# A minibinder against TsaE, edit by edit

The target is the tRNA threonylcarbamoyladenosine biosynthesis protein TsaE, from Clostridia.

Target sequence: MKSVTVTHSPEETMAVAYDLAPVAEKRRYVCLTGGLGAGKTVFTSGLVQALCPECLELVHSPTFAIVNEYLGKNQNVFHFDLYRIRSADDLYSTGFYDYEERRGVIVAEWSDLFAECFPPESVFVKIETTGENERTVTVEYKD

Starting binder, 93 residues: SEEVERRYREYLEAKERLRTEPKGYARQERVLVARLDELERRLAAAARGDGAERRRLQRQIAEVERQLRPVYRVFAGKAQELWAAFGEYRAAQ

A model of the two together, with the target as the first chain:
């Protein structure tokens, strides 16, 4: 499955993520790619709004934190910022491979460098800046 | 059950192999990561109004990342083994 959506505001980008939440919940892993400032954290906010809305105001890019945990009554979201990870040793050291046993949706802001290291059933999301207030959001997952 | 415990042990072994398998192309990795670090420092230092320089640096970064992907194919293969082992464990529960 592949879909391409052009958005013209952060709210529209959040809406794409909100509508994707049932798929993300079933497949568990969301790999977010896109350049700095492309809207990856805005997209994450849309998922959190659907899955654990009581945590929406907590959503922010992890700085030195490797993972932000958004723990809701009905669902959890584990938000990794791995965009700048450049080595396999660093990736392993993040604890990313300890979360598969946790209940929840794992959302990782990720470079293309390690895309092959995600589970094959993952949802892949690419967000590109294609105009001043325009983003192109590509969603892809294996059926 | 013994089957569930065996599959969980196999999953943990696959996870440990991911941790203990840093031996990819270590020299090649070091060279490319050092170049990537330099290019990103230059991009961070580039003037915001110098769009041509910033785009040039971004293209060079993308090319280095393209060269790094095959370096990590062994790690990626180990990660896929981990996901398969975890899947078998979950199916046995």
């Amino acid at each position: 499955m592949k879909s391409v959506t052009v958005t013209h505001s952060p709210e529209e980008t959040m809406a794409v993520a909100y509508d994707l939440a049932p798929v993300a919940e079933k497949r568990r892993y969301v790999c977010l790619t896109g350049g700095l400032g492309a809207g990856k954290t805005v997209f994450t906010s849309g998922l959190v709004q659907a899955l654990c809305p009581e945590c929406l105001e907590l959503v922010h890019s992890p700085t030195f934190a490797i993972v932000n945990e958004y723990l809701g009554k009905n669902q959890n979201v584990f938000h990794f910022d791995l965009y700048r990870i450049r080595s396999a040793d660093d990736l392993y050291s993040t604890g990313f491979y300890d979360y598969e046993e946790r209940r929840g949706v794992i959302v990782a802001e990720w470079s293309d460098l390690f895309a092959e290291c995600f589970p094959p059933e993952s949802v892949f999301v690419k967000i590109e800046t294609t105009g001043e207030n325009e983003r192109t959001v590509t969603v892809e997952y294996k059926d | 059950s013994e089957e569930v415990e065996r599959r969980y042990r196999e999953y943990l072994e696959a996870k440990e192999r991911l941790r203990t398998e840093p031996k990819g192309y270590a020299r090649q990795e070091r060279v490319l990561v050092a170049r990537l670090d330099e290019l990103e420092r230059r991009l961070a230092a580039a003037a915001r109004g110098d769009g041509a320089e910033r785009r040039r640096l971004q293209r060079q970064i993308a090319e280095v990342e393209r060269q790094l992907r095959p370096v990590y194919r062994v790690f990626a293969g180990k990660a896929q083994e981990l996901w398969a082992a975890f899947g078998e464990y979950r199916a046995a529960q």

Everything below, structures and outcomes alike, comes from model predictions; nothing was measured at the bench.

## The binder's second helix, positions 69 to 86

The first round made two edits to the starting design: tyrosine in place of Arg69 and leucine in place of Ala79. Arg69 had rested on the target's Leu113, and Ala79 had sat against the target's Tyr97 and Cys117. If you make both edits in this binder, predicted binding to the target goes down, and by a lot. The model could no longer place the binder with any confidence, so there were no new contacts to read. Two larger side chains may have crowded the interface, but the pair can't be separated. The starting design stayed the parent.

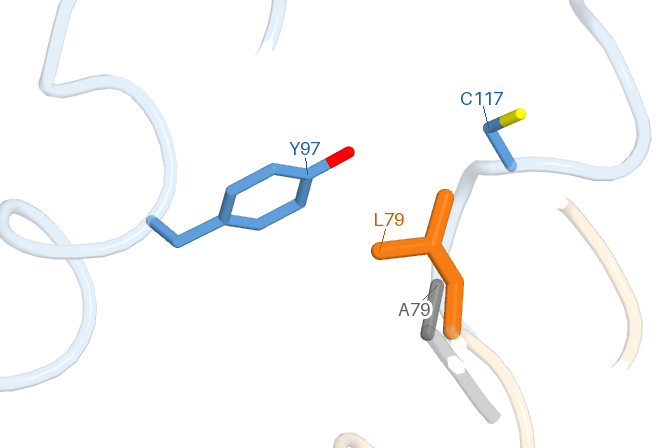
Leucine in place of Ala79, with the old side chain in gray, the new one in orange and the target's Tyr97 and Cys117 in blue. These views use one predicted model apiece and draw its polar contacts as dashes; the text goes by what most predictions agree on, which may be fewer bonds.

The next round had a single edit, alanine in place of Tyr72. The tyrosine had hydrogen-bonded to the backbone of the target's Arg86 and lain against the target's Ser87, Leu113 and Phe114. With alanine there, the overall complex was predicted to be more loosely bound. Only a faint contact with Leu113 remained, the binder shifted in its pose, and the binder's Phe86 lost its packing on the target's Glu101. Alanine is probably just too small to replace what the tyrosine did. The parent was unchanged.

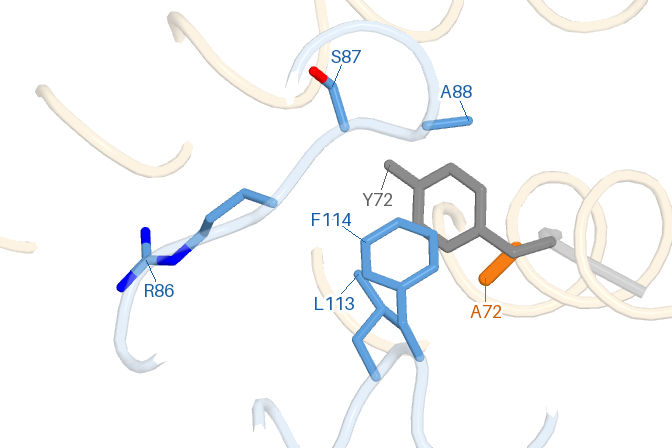
Alanine in place of Tyr72, near the target's Arg86, Ser87, Ala88, Leu113 and Phe114.

Two edits came next: alanine in place of Leu82, which had packed on the target's Tyr97, and leucine in place of Phe86, which had packed on the target's Glu100 and Glu101. This pair, applied to this binder, yielded a looser predicted binder of the target. Ala82 made no lasting contact with the target, Leu86 kept only Glu100, and the binder's Tyr11 lost its hydrogen bond to Glu101. Both new side chains are smaller, which likely cost contact, though neither edit can be blamed alone. The parent stood.

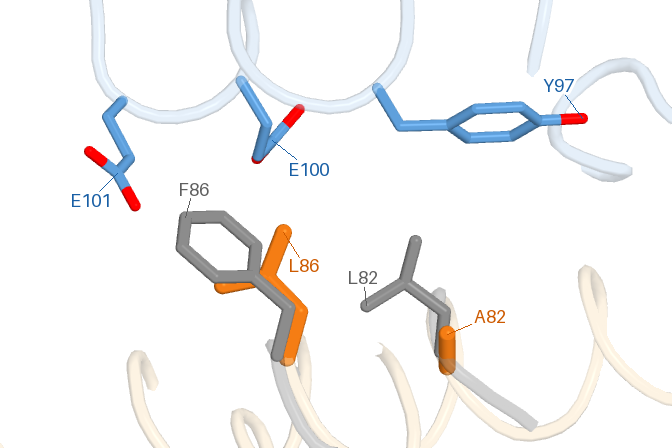
Leucine in place of Phe86 and alanine in place of Leu82, with the target's Tyr97, Glu100 and Glu101.

The following round put arginine in place of Tyr72 and phenylalanine in place of Trp83. Tyr72's contacts were those described above. Trp83 had packed on the target's Tyr29, Tyr97, Glu100, Phe118 and Pro119, and hydrogen-bonded to the backbone of Cys117. In the event of both edits, predicted affinity for the target will probably increase. Arg72 kept the hydrogen bond to the Arg86 backbone and the contact with Phe114, while Phe83 kept most of the tryptophan's packing but not its hydrogen bond or Tyr29. The binder's Phe75 moved off the target's Leu91, Tyr97 and Cys117 and onto Asp89. One plausible reason is that arginine is long enough to keep the link to Arg86's backbone, but the round doesn't say which edit helped. Both were carried forward in a new parent.

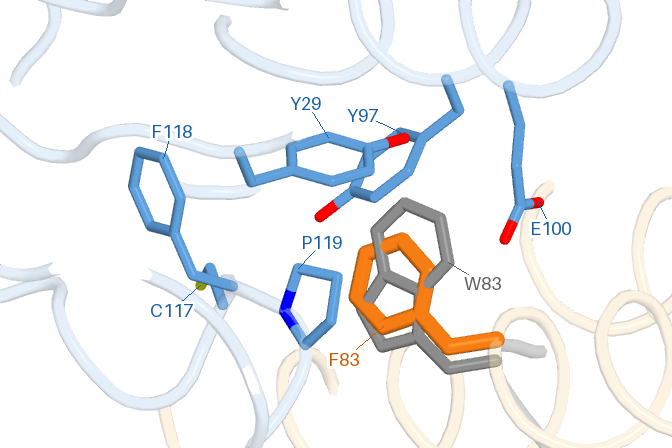
Phenylalanine in place of Trp83, with the target's Tyr29, Tyr97, Glu100, Cys117, Phe118 and Pro119.

## The target's Asp89 and Tyr92, and the pocket around position 83

This round put tyrosine in place of Arg30 and isoleucine in place of Phe83. In the new parent, Arg30 formed a salt bridge with the target's Asp89, and Phe83 packed on the target's Tyr97, Glu100, Cys117, Phe118 and Pro119. If you make these edits in this binder, predicted binding to the target goes down sharply. The model found no placement it trusted. Losing a positive charge opposite Asp89 and an aromatic ring at 83 could each have hurt; the round can't apportion it. The parent stayed.

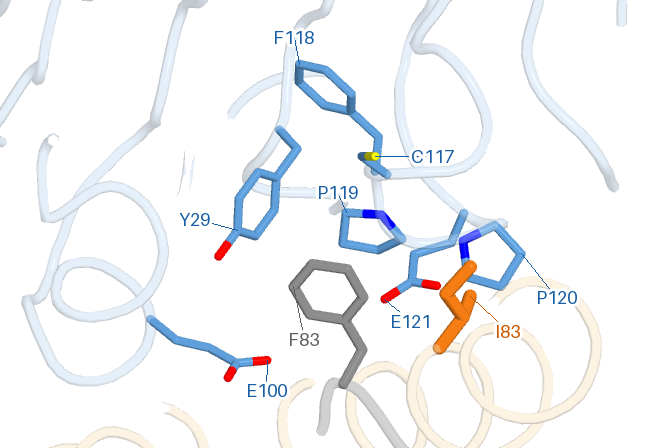
Isoleucine in place of Phe83, laid onto the earlier design's pose, with the target's Tyr29, Glu100, Cys117, Phe118, Pro119, Pro120 and Glu121.

Next came asparagine in place of Arg19, which had packed on the target's Tyr92, and tyrosine in place of Phe75, which had packed on the target's Ala88 and Asp89. With both edits, the overall complex was predicted to be far more loosely bound. Again no reliable pose emerged. Asparagine is much shorter than arginine and may not have covered Tyr92, but the tyrosine came along with it, so this is only a guess. Neither edit was kept.

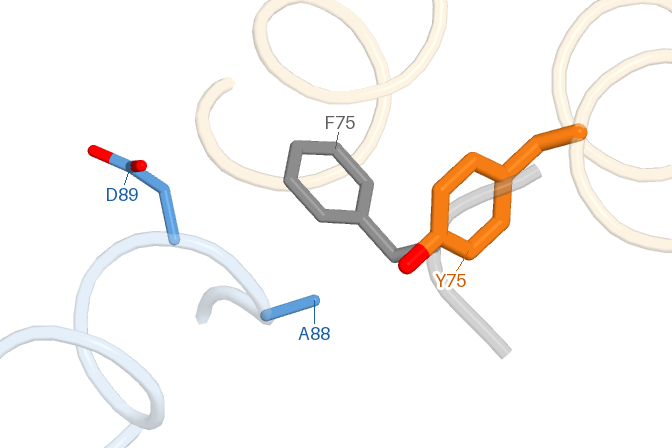
Tyrosine in place of Phe75, laid onto the earlier design's pose, with the target's Ala88 and Asp89.

The next pair was glutamate in place of Arg66, which had no steady contact with the target, and tryptophan in place of Phe83, whose packing is given above. These edits, applied to this binder, yielded a tighter predicted binder of the target. Glu66 still touched nothing on the target. Trp83 regained Tyr29 and the hydrogen bond to the Cys117 backbone, and the binder's Tyr11 picked up Glu100. The larger, partly polar tryptophan likely fills this spot better than phenylalanine, although a share for Glu66 can't be excluded. Both edits went into the parent.

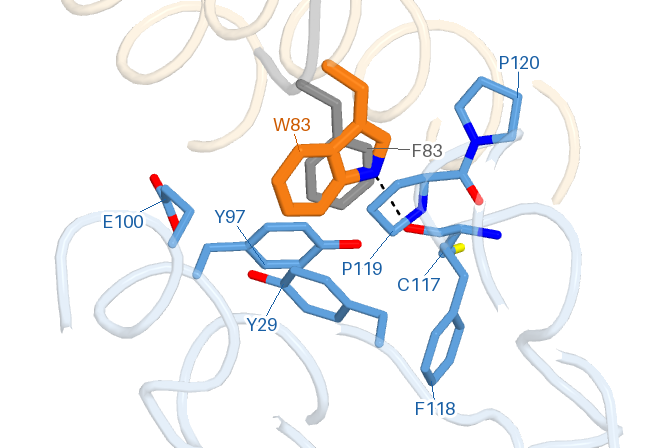
Tryptophan in place of Phe83, with the target's Tyr29, Tyr97, Glu100, Cys117, Phe118, Pro119 and Pro120.

## Leu18 and its surroundings

Here phenylalanine took the place of Leu18, which had packed on the target's Tyr92 and Tyr97, and glutamate took the place of Leu82, which had packed on Tyr97. In the event of these edits, predicted affinity for the target will probably decrease, and by a wide margin. The model lost its confident pose. A charged glutamate is a poor swap for a greasy leucine against a tyrosine ring, which may be part of the story. The parent did not change.

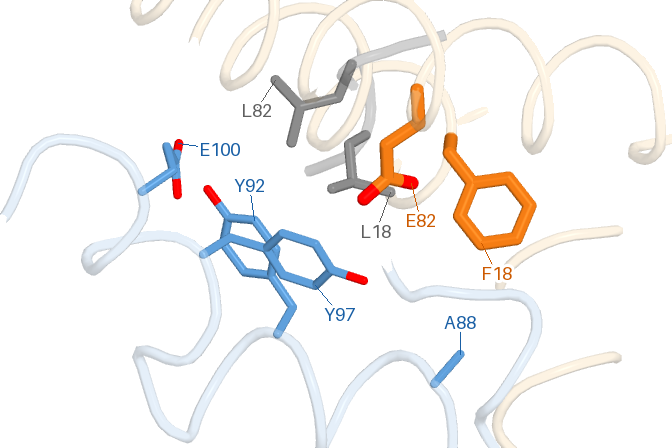
Phenylalanine in place of Leu18 and glutamate in place of Leu82, laid onto the earlier design's pose, with the target's Ala88, Tyr92, Tyr97 and Glu100.

Phenylalanine in place of Leu18 came up again, now with tyrosine in place of Arg72. That arginine had hydrogen-bonded to the backbone of the target's Arg86 and packed on Leu113. If you make this pair of edits in this binder, predicted binding to the target goes down a great deal. The binder moved, and neither new side chain held a steady contact with the target. Since the starting design carried Tyr72 beside Leu18, the bulkier Phe18 is a reasonable suspect, but not a proven one. The parent stayed as it was.

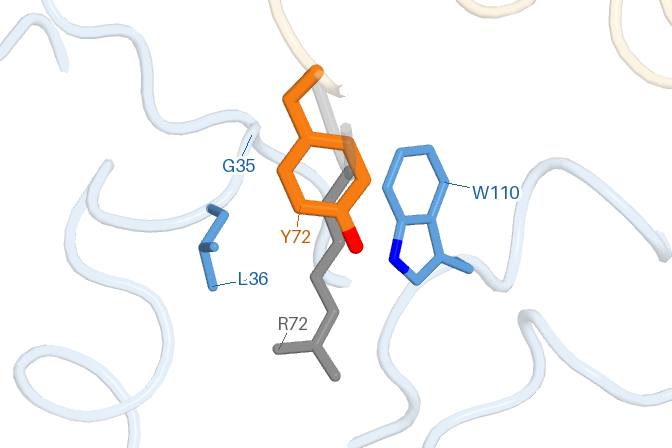
Tyrosine in place of Arg72, with the old binder laid onto the new pose, and the target's Gly35, Leu36 and Trp110.

## The target's acidic loop and the pocket under Trp83

One edit followed: arginine in place of Tyr11, which had packed on and hydrogen-bonded to the target's Glu100 and Glu101. With arginine there, the overall complex was predicted to be more loosely bound. Arg11 did form a salt bridge with Glu101, but it lost Glu100. The binder's Tyr8 let go of Glu101, and its Lys15 lost the hydrogen bond to the Tyr97 backbone. Opposite charge alone apparently didn't make up for the tyrosine's broader contacts. The parent kept its tyrosine.

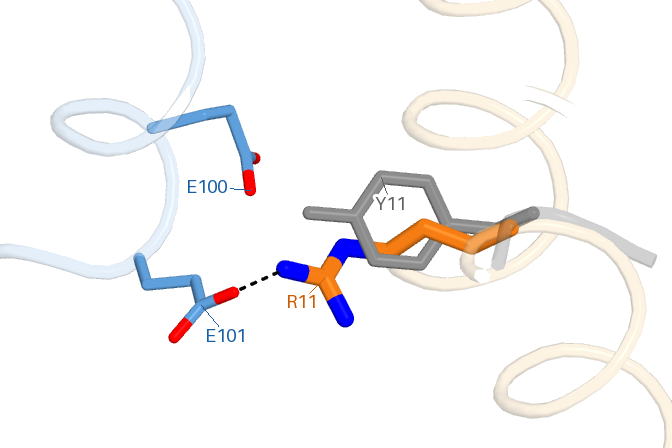
Arginine in place of Tyr11, with the target's Glu100 and Glu101.

Then came lysine in place of Trp83, again a lone edit, at the residue touching the target's Tyr29, Tyr97, Glu100, Phe118, Pro119 and the Cys117 backbone. Lysine in place of Trp83, applied to this binder, yielded a far looser predicted binder of the target. No dependable pose survived. A flexible, charged chain probably can't replace a broad aromatic one among so many rings and prolines. The parent kept Trp83.

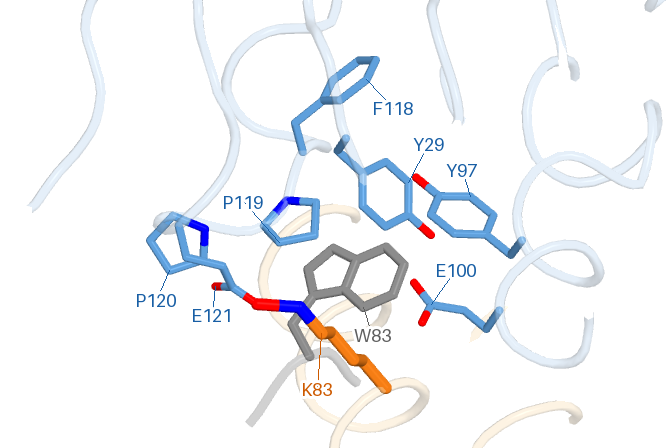
Lysine in place of Trp83, with the target's Tyr29, Tyr97, Glu100, Phe118, Pro119, Pro120 and Glu121.

## The Arg86 edge and the target's helix beside it

This round put arginine in place of Glu40, which had formed a salt bridge with the target's Arg86. In the event of this edit, predicted affinity for the target will probably stay put. The new Arg40 sat near Arg86 with the same charge, which would normally be unfavorable. The contacts don't explain why it cost nothing; perhaps the original salt bridge contributed little. The edit was not carried forward.

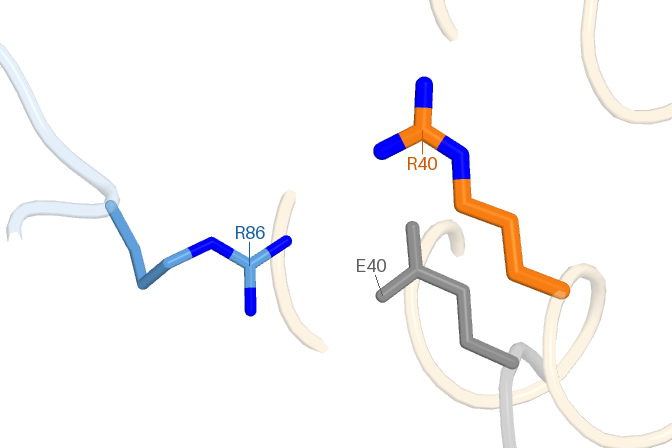
Arginine in place of Glu40, with the target's Arg86.

Next, leucine took the place of Phe75, which now packed on the target's Ala88, Tyr92, Tyr97 and Cys117, and histidine took the place of Arg90, which had sat near the like-charged Arg28 of the target. If you make both edits in this binder, predicted binding to the target goes down. Leu75 kept only Ala88, His90 made no steady contact, and the binder's Tyr8 lost Glu101. The smaller, non-aromatic leucine likely covers less of the target, though the histidine can't be ruled out. The parent held.

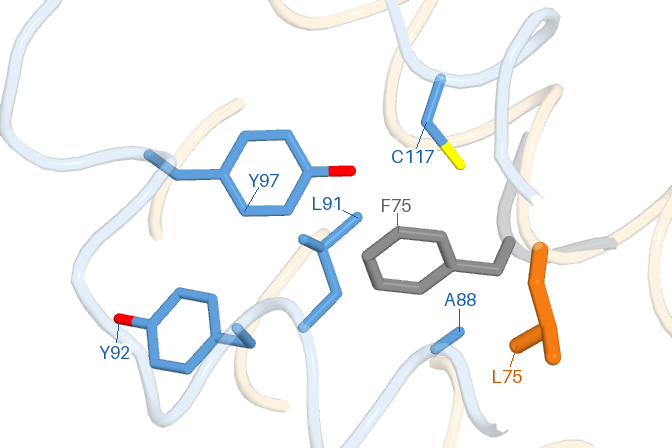
Leucine in place of Phe75, with the target's Ala88, Leu91, Tyr92, Tyr97 and Cys117.

## The middle of helix 1, facing Tyr92 and Tyr97, and helix 2 across from it

Threonine in place of Lys15 and alanine in place of Arg19 came together. Lys15 had packed on the target's Tyr97, hydrogen-bonded to its backbone and formed salt bridges with Asp98 and Glu100; Arg19 had packed on Tyr92. With both edits, the overall complex was predicted to be much more loosely bound. The model offered no pose worth trusting. Removing two long, positively charged side chains, one of them facing acidic residues, probably did the damage jointly or singly. Neither edit was kept.

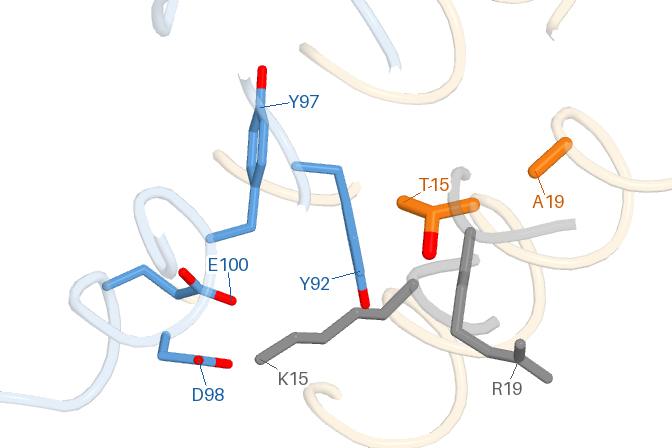
Threonine in place of Lys15 and alanine in place of Arg19, laid onto the earlier design's pose, with the target's Tyr92, Tyr97, Asp98 and Glu100.

Another pair was serine in place of Asp37, which had formed a salt bridge with the target's Arg86, and glutamine in place of Trp83, with the contacts already listed. These edits, applied to this binder, yielded a far looser predicted binder of the target. Ser37 still hydrogen-bonded to Arg86, but Gln83 kept only Pro119, and the binder's Tyr11 lost Glu100. Losing the large aromatic side chain is the likelier cause, given how lysine alone fared there. The parent was unchanged.

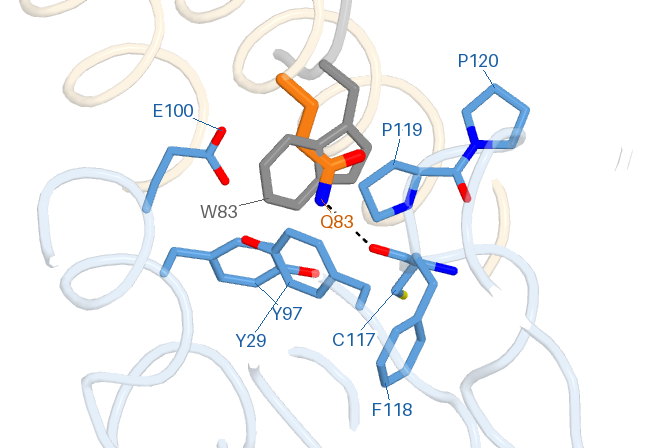
Glutamine in place of Trp83, with the target's Tyr29, Tyr97, Glu100, Cys117, Phe118, Pro119 and Pro120.

The next round had glutamine in place of Arg19, which had packed on the target's Tyr92, and valine in place of Ala76, which had packed on the target's Glu116. In the event of these edits, predicted affinity for the target will probably decrease. Both new residues kept their old neighbors, and the binder's Lys23 even gained a salt bridge with Asp89, while Tyr11 lost its hydrogen bond to Glu101. The contacts don't clearly explain the drop. The parent stayed put.

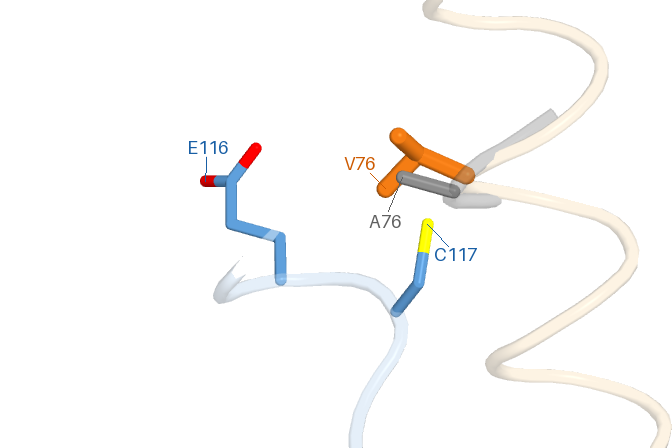
Valine in place of Ala76, with the target's Glu116 and Cys117.

Tyrosine in place of Phe75 then returned, this time alone. The phenylalanine had packed on the target's Ala88, Tyr92, Tyr97 and Cys117. If you make this edit in this binder, predicted binding to the target goes up. Tyr75 packed on Ala88 and Asp89 and hydrogen-bonded to Asp89, giving up the other three neighbors. The binder's Lys23 formed a salt bridge with Asp89, and its Glu29 hydrogen-bonded to that residue's backbone. Tyrosine's polar hydroxyl probably suits the acidic Asp89 better than a plain ring does. The edit was carried forward.

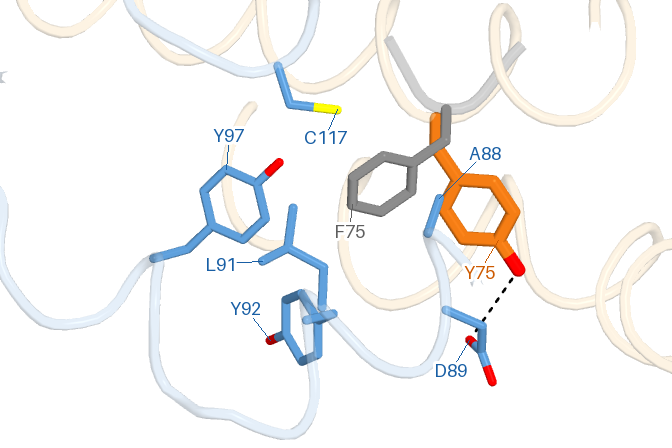
Tyrosine in place of Phe75, with the target's Ala88, Asp89, Leu91, Tyr92, Tyr97 and Cys117.

## The best design

That last parent was the best of the series, predicted to bind far better than the starting design. It differs by glutamate at 66, arginine at 72 and tyrosine at 75; position 83 ended as the tryptophan it began with.

Best design: SEEVERRYREYLEAKERLRTEPKGYARQERVLVARLDELERRLAAAARGDGAERRRLQRQIAEVEEQLRPVRRVYAGKAQELWAAFGEYRAAQ

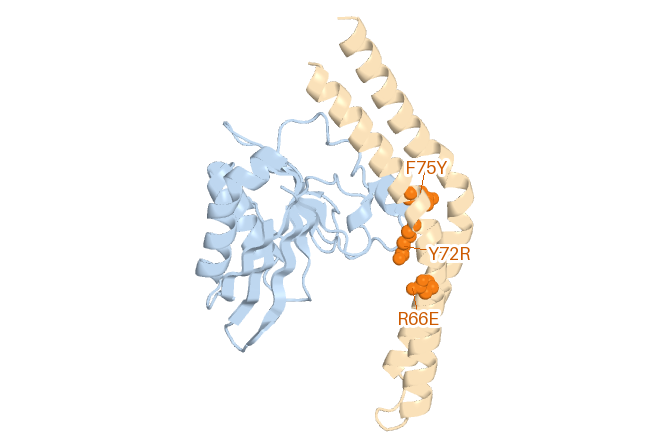
The whole final complex, with the target in pale blue, the binder in pale orange and the side chains that differ from the start as orange spheres.

## What this target wants from a binder

The predictions favor a large aromatic at position 83, against the target's Tyr29, Tyr97, Phe118 and Pro119. Tryptophan looks best and phenylalanine was tolerated alongside Arg72. Lysine failed badly alone, and isoleucine and glutamine did so in company.

At 75, they favor tyrosine beside Asp89. It helped alone, although it had fared badly earlier with Asn19 in a different parent. Leucine is less attractive, with the caveat that it came with His90. At 72, a side chain long enough to reach the Arg86 backbone seems useful: arginine sits in the best design, and alanine alone was worse.

Facing the acidic Glu100 and Glu101, Tyr11 is worth keeping, since arginine was worse despite its charge. Lys15 and Arg19 look worth keeping too, as does Leu18, but every edit there came with another. The same doubt covers small Ala76 and Ala79, where bulkier residues appeared only in losing pairs. Position 40 looks free to vary, since reversing its charge changed little.

What to avoid, on these predictions, is trading broad aromatic contact for a lone charge, or shrinking a side chain that spans several target residues.